Q: Which surface of the mRNA interferase PemK does this nanobody cover?

The target sequence is: MRGDLVTVAMQGDFGKPRPALVIQANQFSEHTSVTVLPVTSTLVAAPLLRITVQPTAENGLQKPSQVMLDKTMTLKREKIGPTFGHIGVDSMVEVERCLAVFLGIAN

The starting nanobody is: EVQLVESGGGLVQPGGSLRLSCAASGFSLGWYNMSWVRQAPGKGLEWIGRIGVFGGTYYNPSLESLVTISRDNSKNTLYLQMNSLRAEDTATYYCAREDSRRFRPYSVEGLDVWGQGTTVTVSS

This is the structural model for those sequences.
């Protein structure tokens, strides 16, 4: 669902799980592909391209992480692994606002 | 084929320490949030804590100072370290896997695969 933090399946069982944020609207939740933003624990000072999210029990992150607004990916549903958390409302609002700016939809 | 098997329970004196193990088979433990839950005799289920996919741990506030959850993905094994045990810690201890489609933090309602449990008795 939109706002879920999911693992992205790596090639084989030897890959590490990678976190991603589902940004696809729920009305498309049965589509064959899922659009996500990668999440990284490598923090950079890029406020228009990165949204910092602090770890919580609800979001399931271990340490401060950043949603990568400039790395939108659309993956086959079979590449989407288990949900491990859900992003907070305030963080999701910020992601949505900044993504609209990045995509040229809003100012 | 998905299975969790707890071990390490037994009789321990008050003030003692004990480490429980949970061996997973049929899935890779490192891809799931994992929890420990206990049930004292005649009581309901009490969620102890969780280790997330990425290593973050979260505990029931009433137990936070007494327990530590860890895992070793290379051995596909989850651990619960318990310290300063008291008689009220006598219970059956379960490990459980979080349902990938039903995320419920701080609760037993989101757990889909359970072990059979291991019994810890704290007695003089």
């Amino acid at each position: 669902m939109r706002g879920d933090l999911v693992t992205v399946a790596m090639q084989g069982d030897f890959g590490k799980p990678r976190p991603a944020l589902v940004i696809q609207a729920n009305q498309f939740s049965e589509h064959t592909s899922v659009t996500v933003l990668p999440v990284t624990s490598t923090l950079v000072a890029a406020p228009l391209l990165r949204i910092t999210v602090q770890p919580t029990a609800e979001n399931g992150l271990q340490k401060p992480s950043q949603v990568m607004l400039d790395k939108t990916m659309t993956l086959k549903r079979e590449k989407i692994g288990p949900t491990f958390g859900h992003i907070g409302v305030d963080s999701m609002v910020e992601v949505e606002r900044c993504l609209a700016v990045f995509l040229g939809i809003a100012n | 084929e998905v299975q969790l098997v707890e071990s390490g329970g037994g009789l321990v004196q008050p003030g003692g320490s004990l480490r429980l193990s949970c061996a997973a088979s049929g899935f890779s433990l490192g891809w799931y949030n994992m929890s420990w839950v206990r049930q004292a005799p005649g009581k309901g289920l009490e969620w102890i804590g969780r280790i997330g996919v990425f290593g973050g741990t979260y505990y029931n506030p009433s137990l936070e100072s007494l327990v530590t959850i860890s895992r070793d993905n290379s051995k596909n094994t989850l651990y619960l370290q318990m310290n300063s045990l008291r008689a009220e810690d006598t219970a059956t201890y379960y490990c459980a896997r979080e349902d990938s489609r039903r995320f419920r933090p701080y609760s037993v309602e989101g757990l889909d695969v359970w072990g059979q449990g291991t019994t810890v008795t704290v007695s003089s």

A: It covers strand residues Thr7, Val8, Arg18, Pro19, Phe84 and Gly85 of the target, loop residues including Pro17 and Pro82, and the helical Ala57 and Glu58. Numbering runs sequentially along each chain, without an antibody scheme. Every structure and outcome here is predicted from a modelled interface, and none is measured.

Q: What happens when binder Phe54 changes to Asp?

A: This CDR2 ring rests against target Thr7, Pro17, Arg18, Pro19 and Phe84. The variant comes out about level in the prediction, so the start remains the working design. The pose shifts: Asp54 meets target Leu61 and Gln62 and hydrogen bonds with Gln62 and Lys63, while binder Asn33 and Arg50 lose their hydrogen bonds to the target. Gains may offset losses.

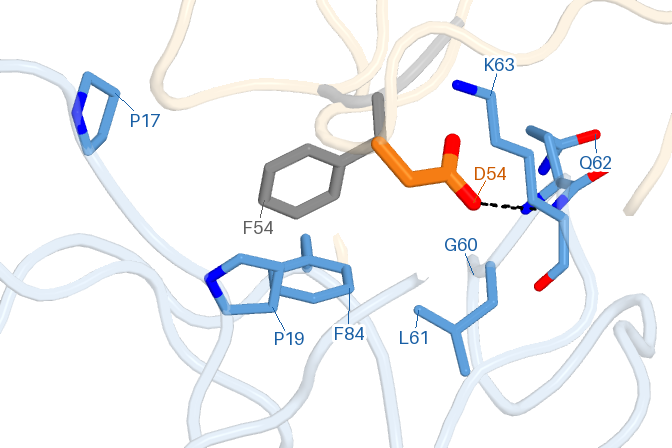
Phe54 to Asp, with the old side chain gray, the new one orange, and target residues including Pro17, Gln62 and Phe84 blue. Throughout, dashed lines are the polar contacts of just the one model drawn; the discussion ignores those that don't recur across predictions.

Q: And binder Gly56 to Leu?

A: Gly56, in CDR2, only grazes target Gln62. Leucine comes out behind in the prediction and is dropped. No reliable pose emerges, so crowding by the larger side chain is only a guess.

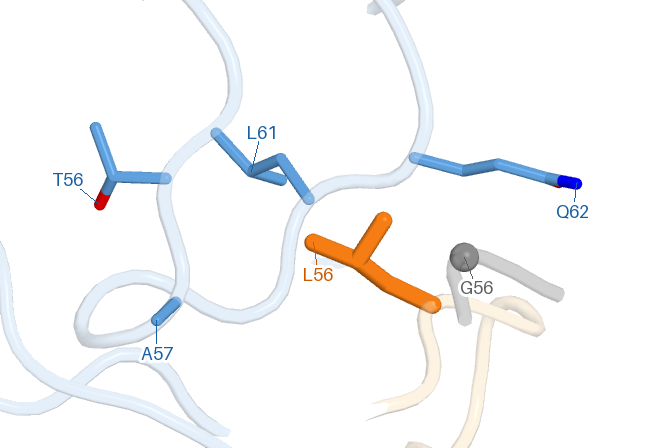
Gly56 to Leu, with target Thr56, Ala57, Leu61 and Gln62.

Q: What about binder Trp31 to Leu, Asn33 to Tyr and Phe103 to Thr together?

A: In CDR1, Trp31 spans target Thr7, Val8, Ala9, Pro17 and Pro82, while Asn33 touches target Phe84 and hydrogen bonds to its backbone. CDR3's Phe103 covers target Glu58, Phe84 and Gly85. The prediction puts this variant behind, so it is not kept. Its placement is uncertain, and no single mutation can be blamed.

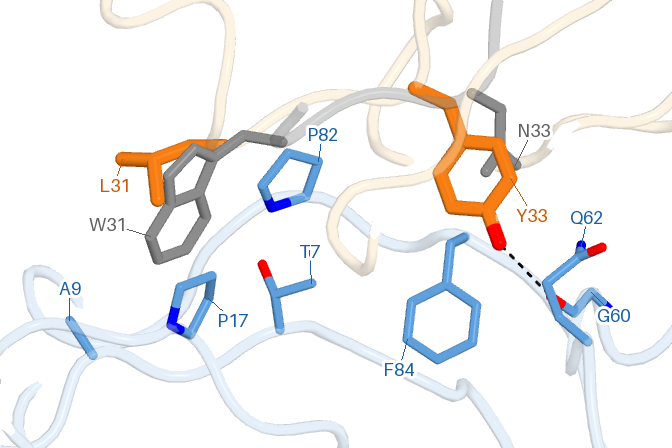
Trp31 to Leu and Asn33 to Tyr, with target Thr7, Pro17, Pro82 and Phe84.

Q: How do Trp31 to Phe, Tyr32 to Gly and Phe54 to Leu fare?

A: Binder Trp31 and Phe54 share target Thr7 and Pro17, and CDR1's Tyr32 leans on target Pro82. This combination comes out behind, leaving the working design unchanged. All three side chains shrink, which could cost nonpolar contact, but there is no dependable pose to support that reading.

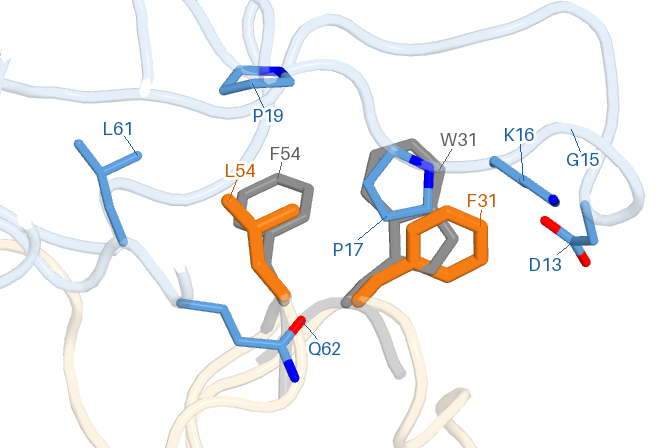
Phe54 to Leu and Trp31 to Phe, laid onto the earlier design's pose, with target Pro17, Pro19 and Leu61.

Q: What does binder Gly56 to Ala do?

A: The glycine makes only glancing contact with target Gln62. Alanine comes out ahead in the prediction and enters the working design. It settles against Gln62, and binder Ser100 gains packing against target Thr83. Given the leucine result, this site probably has room for a small side chain only.

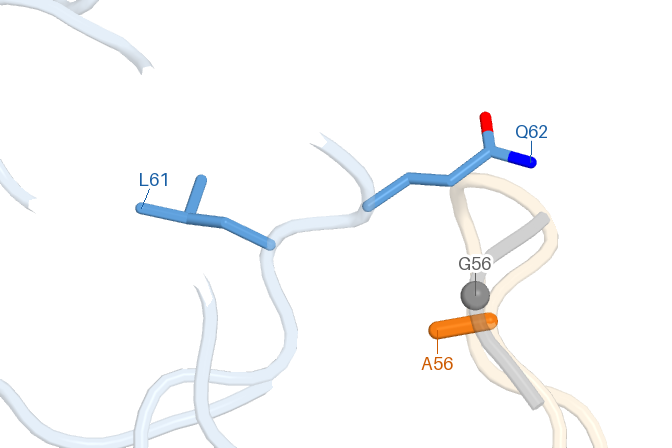
Gly56 to Ala, beside target Leu61 and Gln62.

Q: And binder Val53 to Pro?

A: Val53, in CDR2, touches target Pro17 and Phe84. The prediction puts proline far ahead, and it is carried forward. Pro53 keeps target Phe84 and trades Pro17 for Thr7. Binder Trp31 gains contact with target Gly81 and Pro82, as does binder Phe54 with target Thr7. Proline restricts the backbone, so it may hold the loop in a shape that seats both aromatic rings better.

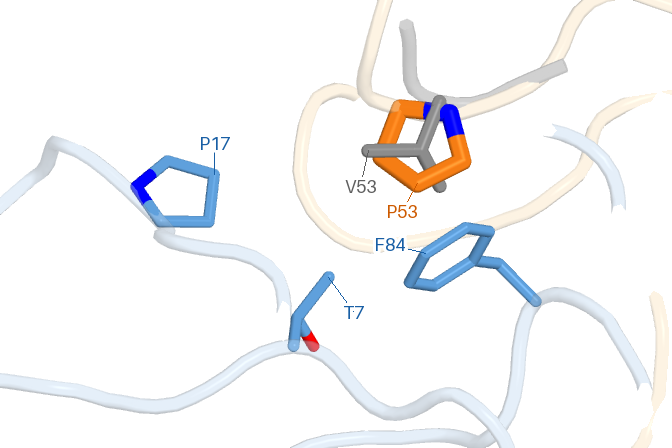
Val53 to Pro, with target Thr7, Pro17 and Phe84.

Q: What comes of binder Tyr58 to Leu, Ser100 to Gly and Pro105 to Leu?

A: CDR2's Tyr58 lies against target Thr56 and Ala57 and hydrogen bonds to the Thr56 backbone. In CDR3, Ser100 touches target Pro82 and Thr83, and Pro105 has no lasting contact. The variant comes out ahead, and all three mutations join the working design.

Leu58 touches target Ala57, Leu105 reaches target Ala57 and Glu58, and binder Tyr106 leaves Ala57. The backbones of binder Gly100 and Trp31 hydrogen bond to target Thr83 and Thr7, respectively. Nonpolar leucines plausibly suit the alanine's methyl group, though the mutations' contributions cannot be separated.

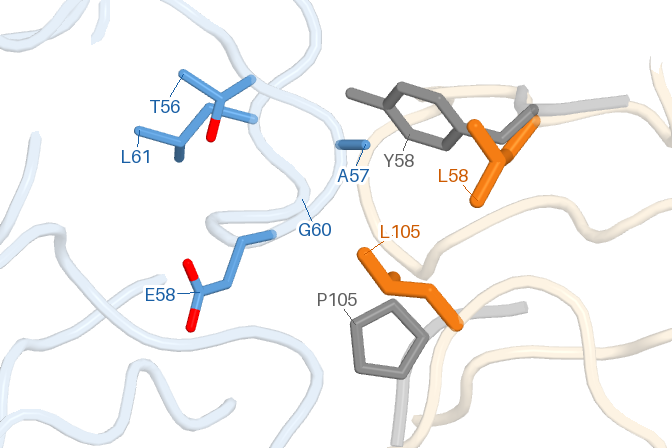
Tyr58 to Leu and Pro105 to Leu, with target Thr56, Ala57 and Glu58.

Q: How does binder Phe54 to Ile compare?

A: The ring still covers target Thr7, Pro17, Arg18, Pro19 and Phe84. Isoleucine falls behind in the prediction, so Phe54 stays. Ile54 reaches target Pro19, Leu61 and Phe84, and binder Trp31 loses its hydrogen bond. A branched side chain seems to fit this pose less well than a flat ring. Aspartate's earlier tie involves a shifted pose and a different working design.

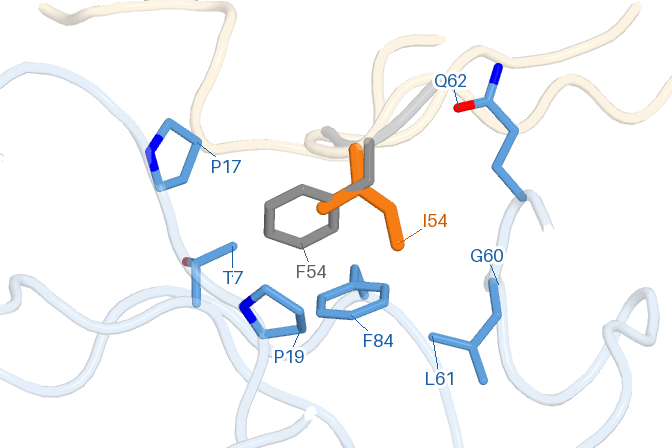
Phe54 to Ile, with target Thr7, Pro17, Pro19, Leu61 and Phe84.

Q: What about Trp31 to Glu, Asn33 to Leu and Gly100 to Ser?

A: Binder Trp31 now spreads over target Thr7, Val8, Ala9, Pro17, Gly81 and Pro82. Binder Asn33 and Gly100 hydrogen bond to target Phe84 and Thr83, respectively. This variant comes out far behind and is set aside. Glu31 retains only target Pro82, and Leu33 touches target Phe84 without the hydrogen bond. Ser100 keeps the backbone bond and adds target Pro82. The CDR1 losses are a plausible cause, but this variant isolates neither.

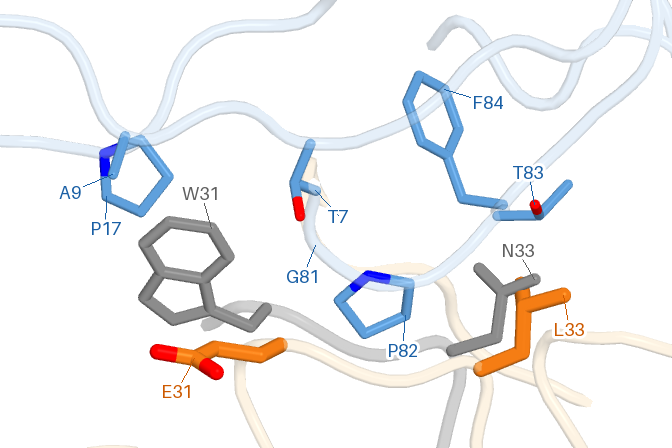
Trp31 to Glu and Asn33 to Leu, with target Thr7, Pro17, Pro82 and Phe84.

Q: And Trp31 to Val, Asn33 to Met and Phe103 to Asn?

A: Binder Trp31 holds that same broad patch, while Asn33 and Phe103 both meet target Phe84. In the prediction, the variant lands behind the working design, which stays as it is. Val31 reaches only target Pro17 and Pro82, and Met33 lacks the bond to target Phe84. Asn103 adds hydrogen bonds to the backbone of target Ala57 and Glu58, apparently too little to compensate.

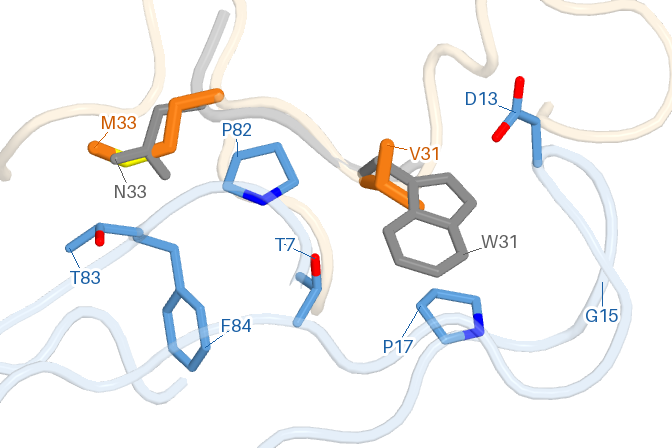
Trp31 to Val and Asn33 to Met, with target Thr7, Pro17, Pro82 and Phe84.

Q: What happens with binder Gly30 to Asp?

A: This CDR1 glycine brushes target Pro17. The two designs come out about even, and glycine stays. Asp30 rests on Pro17 and binder Ala56 picks up target Leu61, but these contacts bring no clear predicted gain.

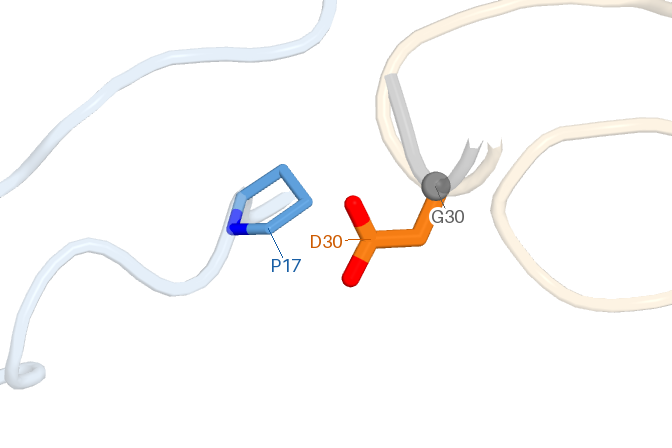
Gly30 to Asp, beside target Pro17.

Q: And binder Ala56 to Ser?

A: Ala56 now sits against target Gly60 and Gln62. Serine comes out level and is not adopted. It keeps both contacts, suggesting that size matters more here than a hydroxyl group.

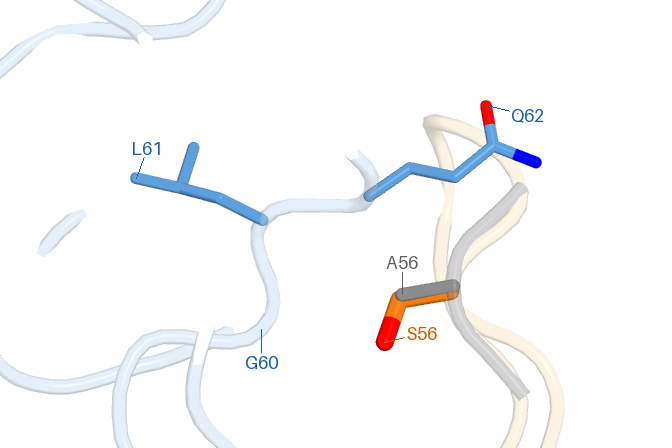
Ala56 to Ser, with target Gly60, Leu61 and Gln62.

Q: What does binder Trp31 to Asp do alone?

A: The tryptophan bridges target Thr7, Val8, Ala9, Pro17, Gly81 and Pro82, with its backbone hydrogen bonded to Thr7. Aspartate comes out far behind in the prediction, so Trp31 remains. Only the Pro82 contact survives. A short, charged side chain probably cannot replace a broad ring over this largely nonpolar surface.

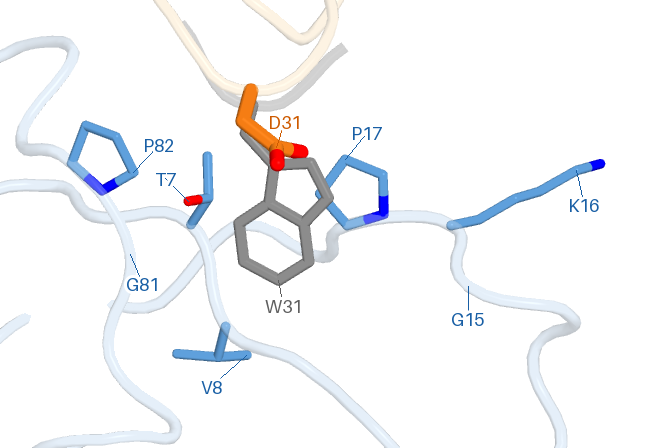
Trp31 to Asp, with target Thr7, Val8, Pro17, Gly81 and Pro82.

Q: How about binder Glu109 to Asp?

A: Glu109, in CDR3, has no persistent contact with the target. The prediction is essentially unchanged, and glutamate stays. Aspartate keeps the charge and likewise finds no steady partner, which may explain the tie.

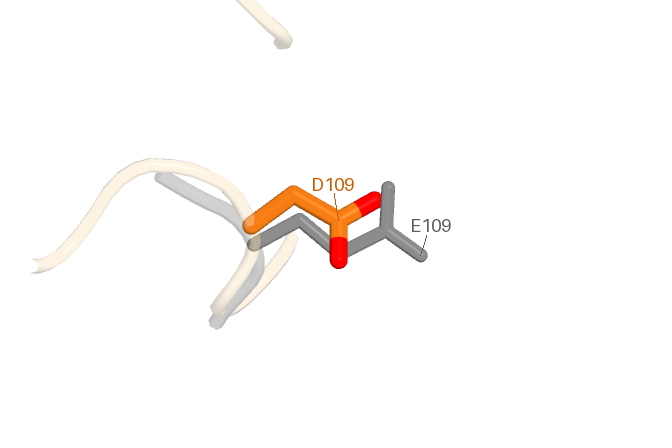
Glu109 to Asp, with no target residue near enough to draw.

Q: And binder Gly55 to Asp?

A: The backbone of this CDR2 glycine hydrogen bonds to target Gln62. The variant comes out about level and is not kept. Asp55 merely skims Gln62, so that bond may contribute little.

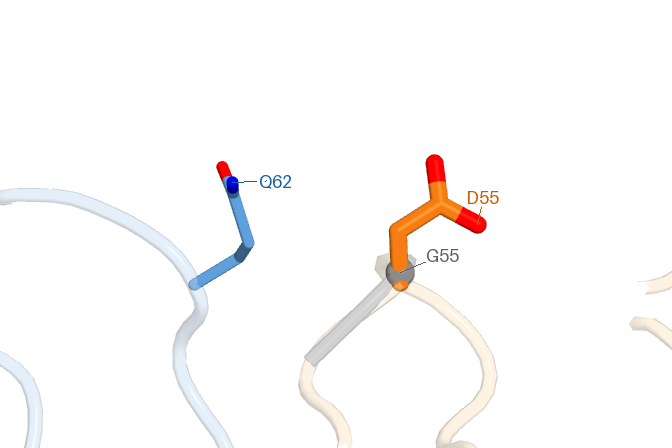
Gly55 to Asp, beside target Gln62.

Q: What about binder Gly55 to Phe?

A: Again the glycine starts with its backbone hydrogen bond to target Gln62. Neither design comes out ahead, so Gly55 stays. Phe55 hardly meets Gln62, while binder Ala56 gains target Leu61. The ring seems to find little to rest on.

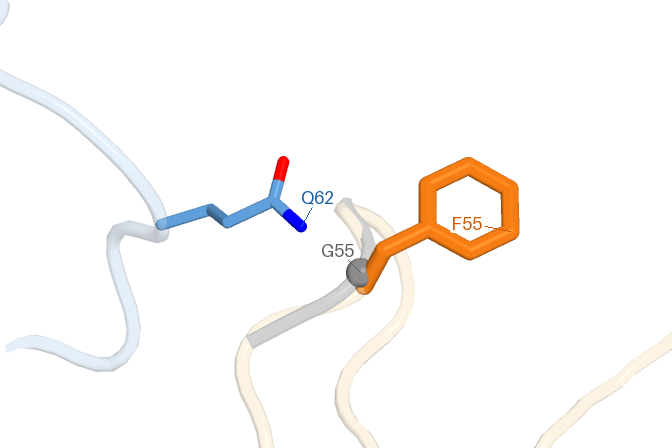
Gly55 to Phe, beside target Gln62.

Q: Which design is best overall?

A: It carries Val53 to Pro, Gly56 to Ala, Tyr58 to Leu, Ser100 to Gly and Pro105 to Leu. It comes out far ahead of the start in the prediction, with a confidently modelled interface.

Its sequence is: EVQLVESGGGLVQPGGSLRLSCAASGFSLGWYNMSWVRQAPGKGLEWIGRIGPFGATLYNPSLESLVTISRDNSKNTLYLQMNSLRAEDTATYYCAREDGRRFRLYSVEGLDVWGQGTTVTVSS

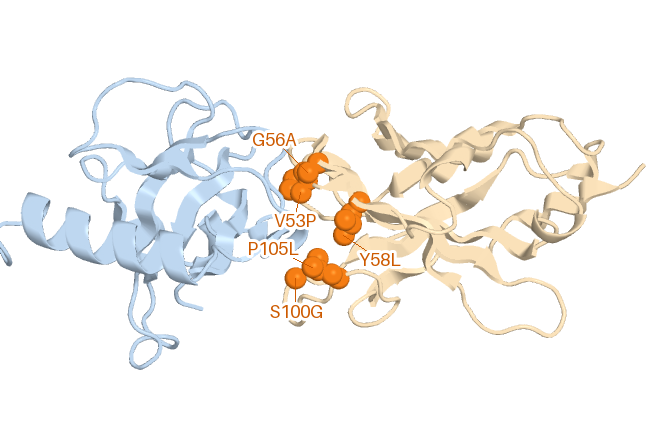
The whole final complex, with the target pale blue, the binder pale orange and side chains that differ from the start as orange spheres.

Q: So what does this target want from a binder?

A: The predictions favor broad aromatic side chains, binder Trp31 and Phe54, around target Thr7 and Pro17, with binder Pro53 against target Thr7 and Phe84. They favor a small residue, alanine or serine, at binder position 56. Binder Leu58 and Leu105 by the target helix and Gly100 by target Thr83 are supported as a set. Binder Asn33 and Phe103 both engage target Phe84, though neither is changed alone.

The changes to avoid are a short, charged residue at binder position 31, isoleucine at 54 and leucine at 56, and every variant lacking Trp31 comes out behind. The mutations at binder positions 30, 55 and 109 make little predicted difference.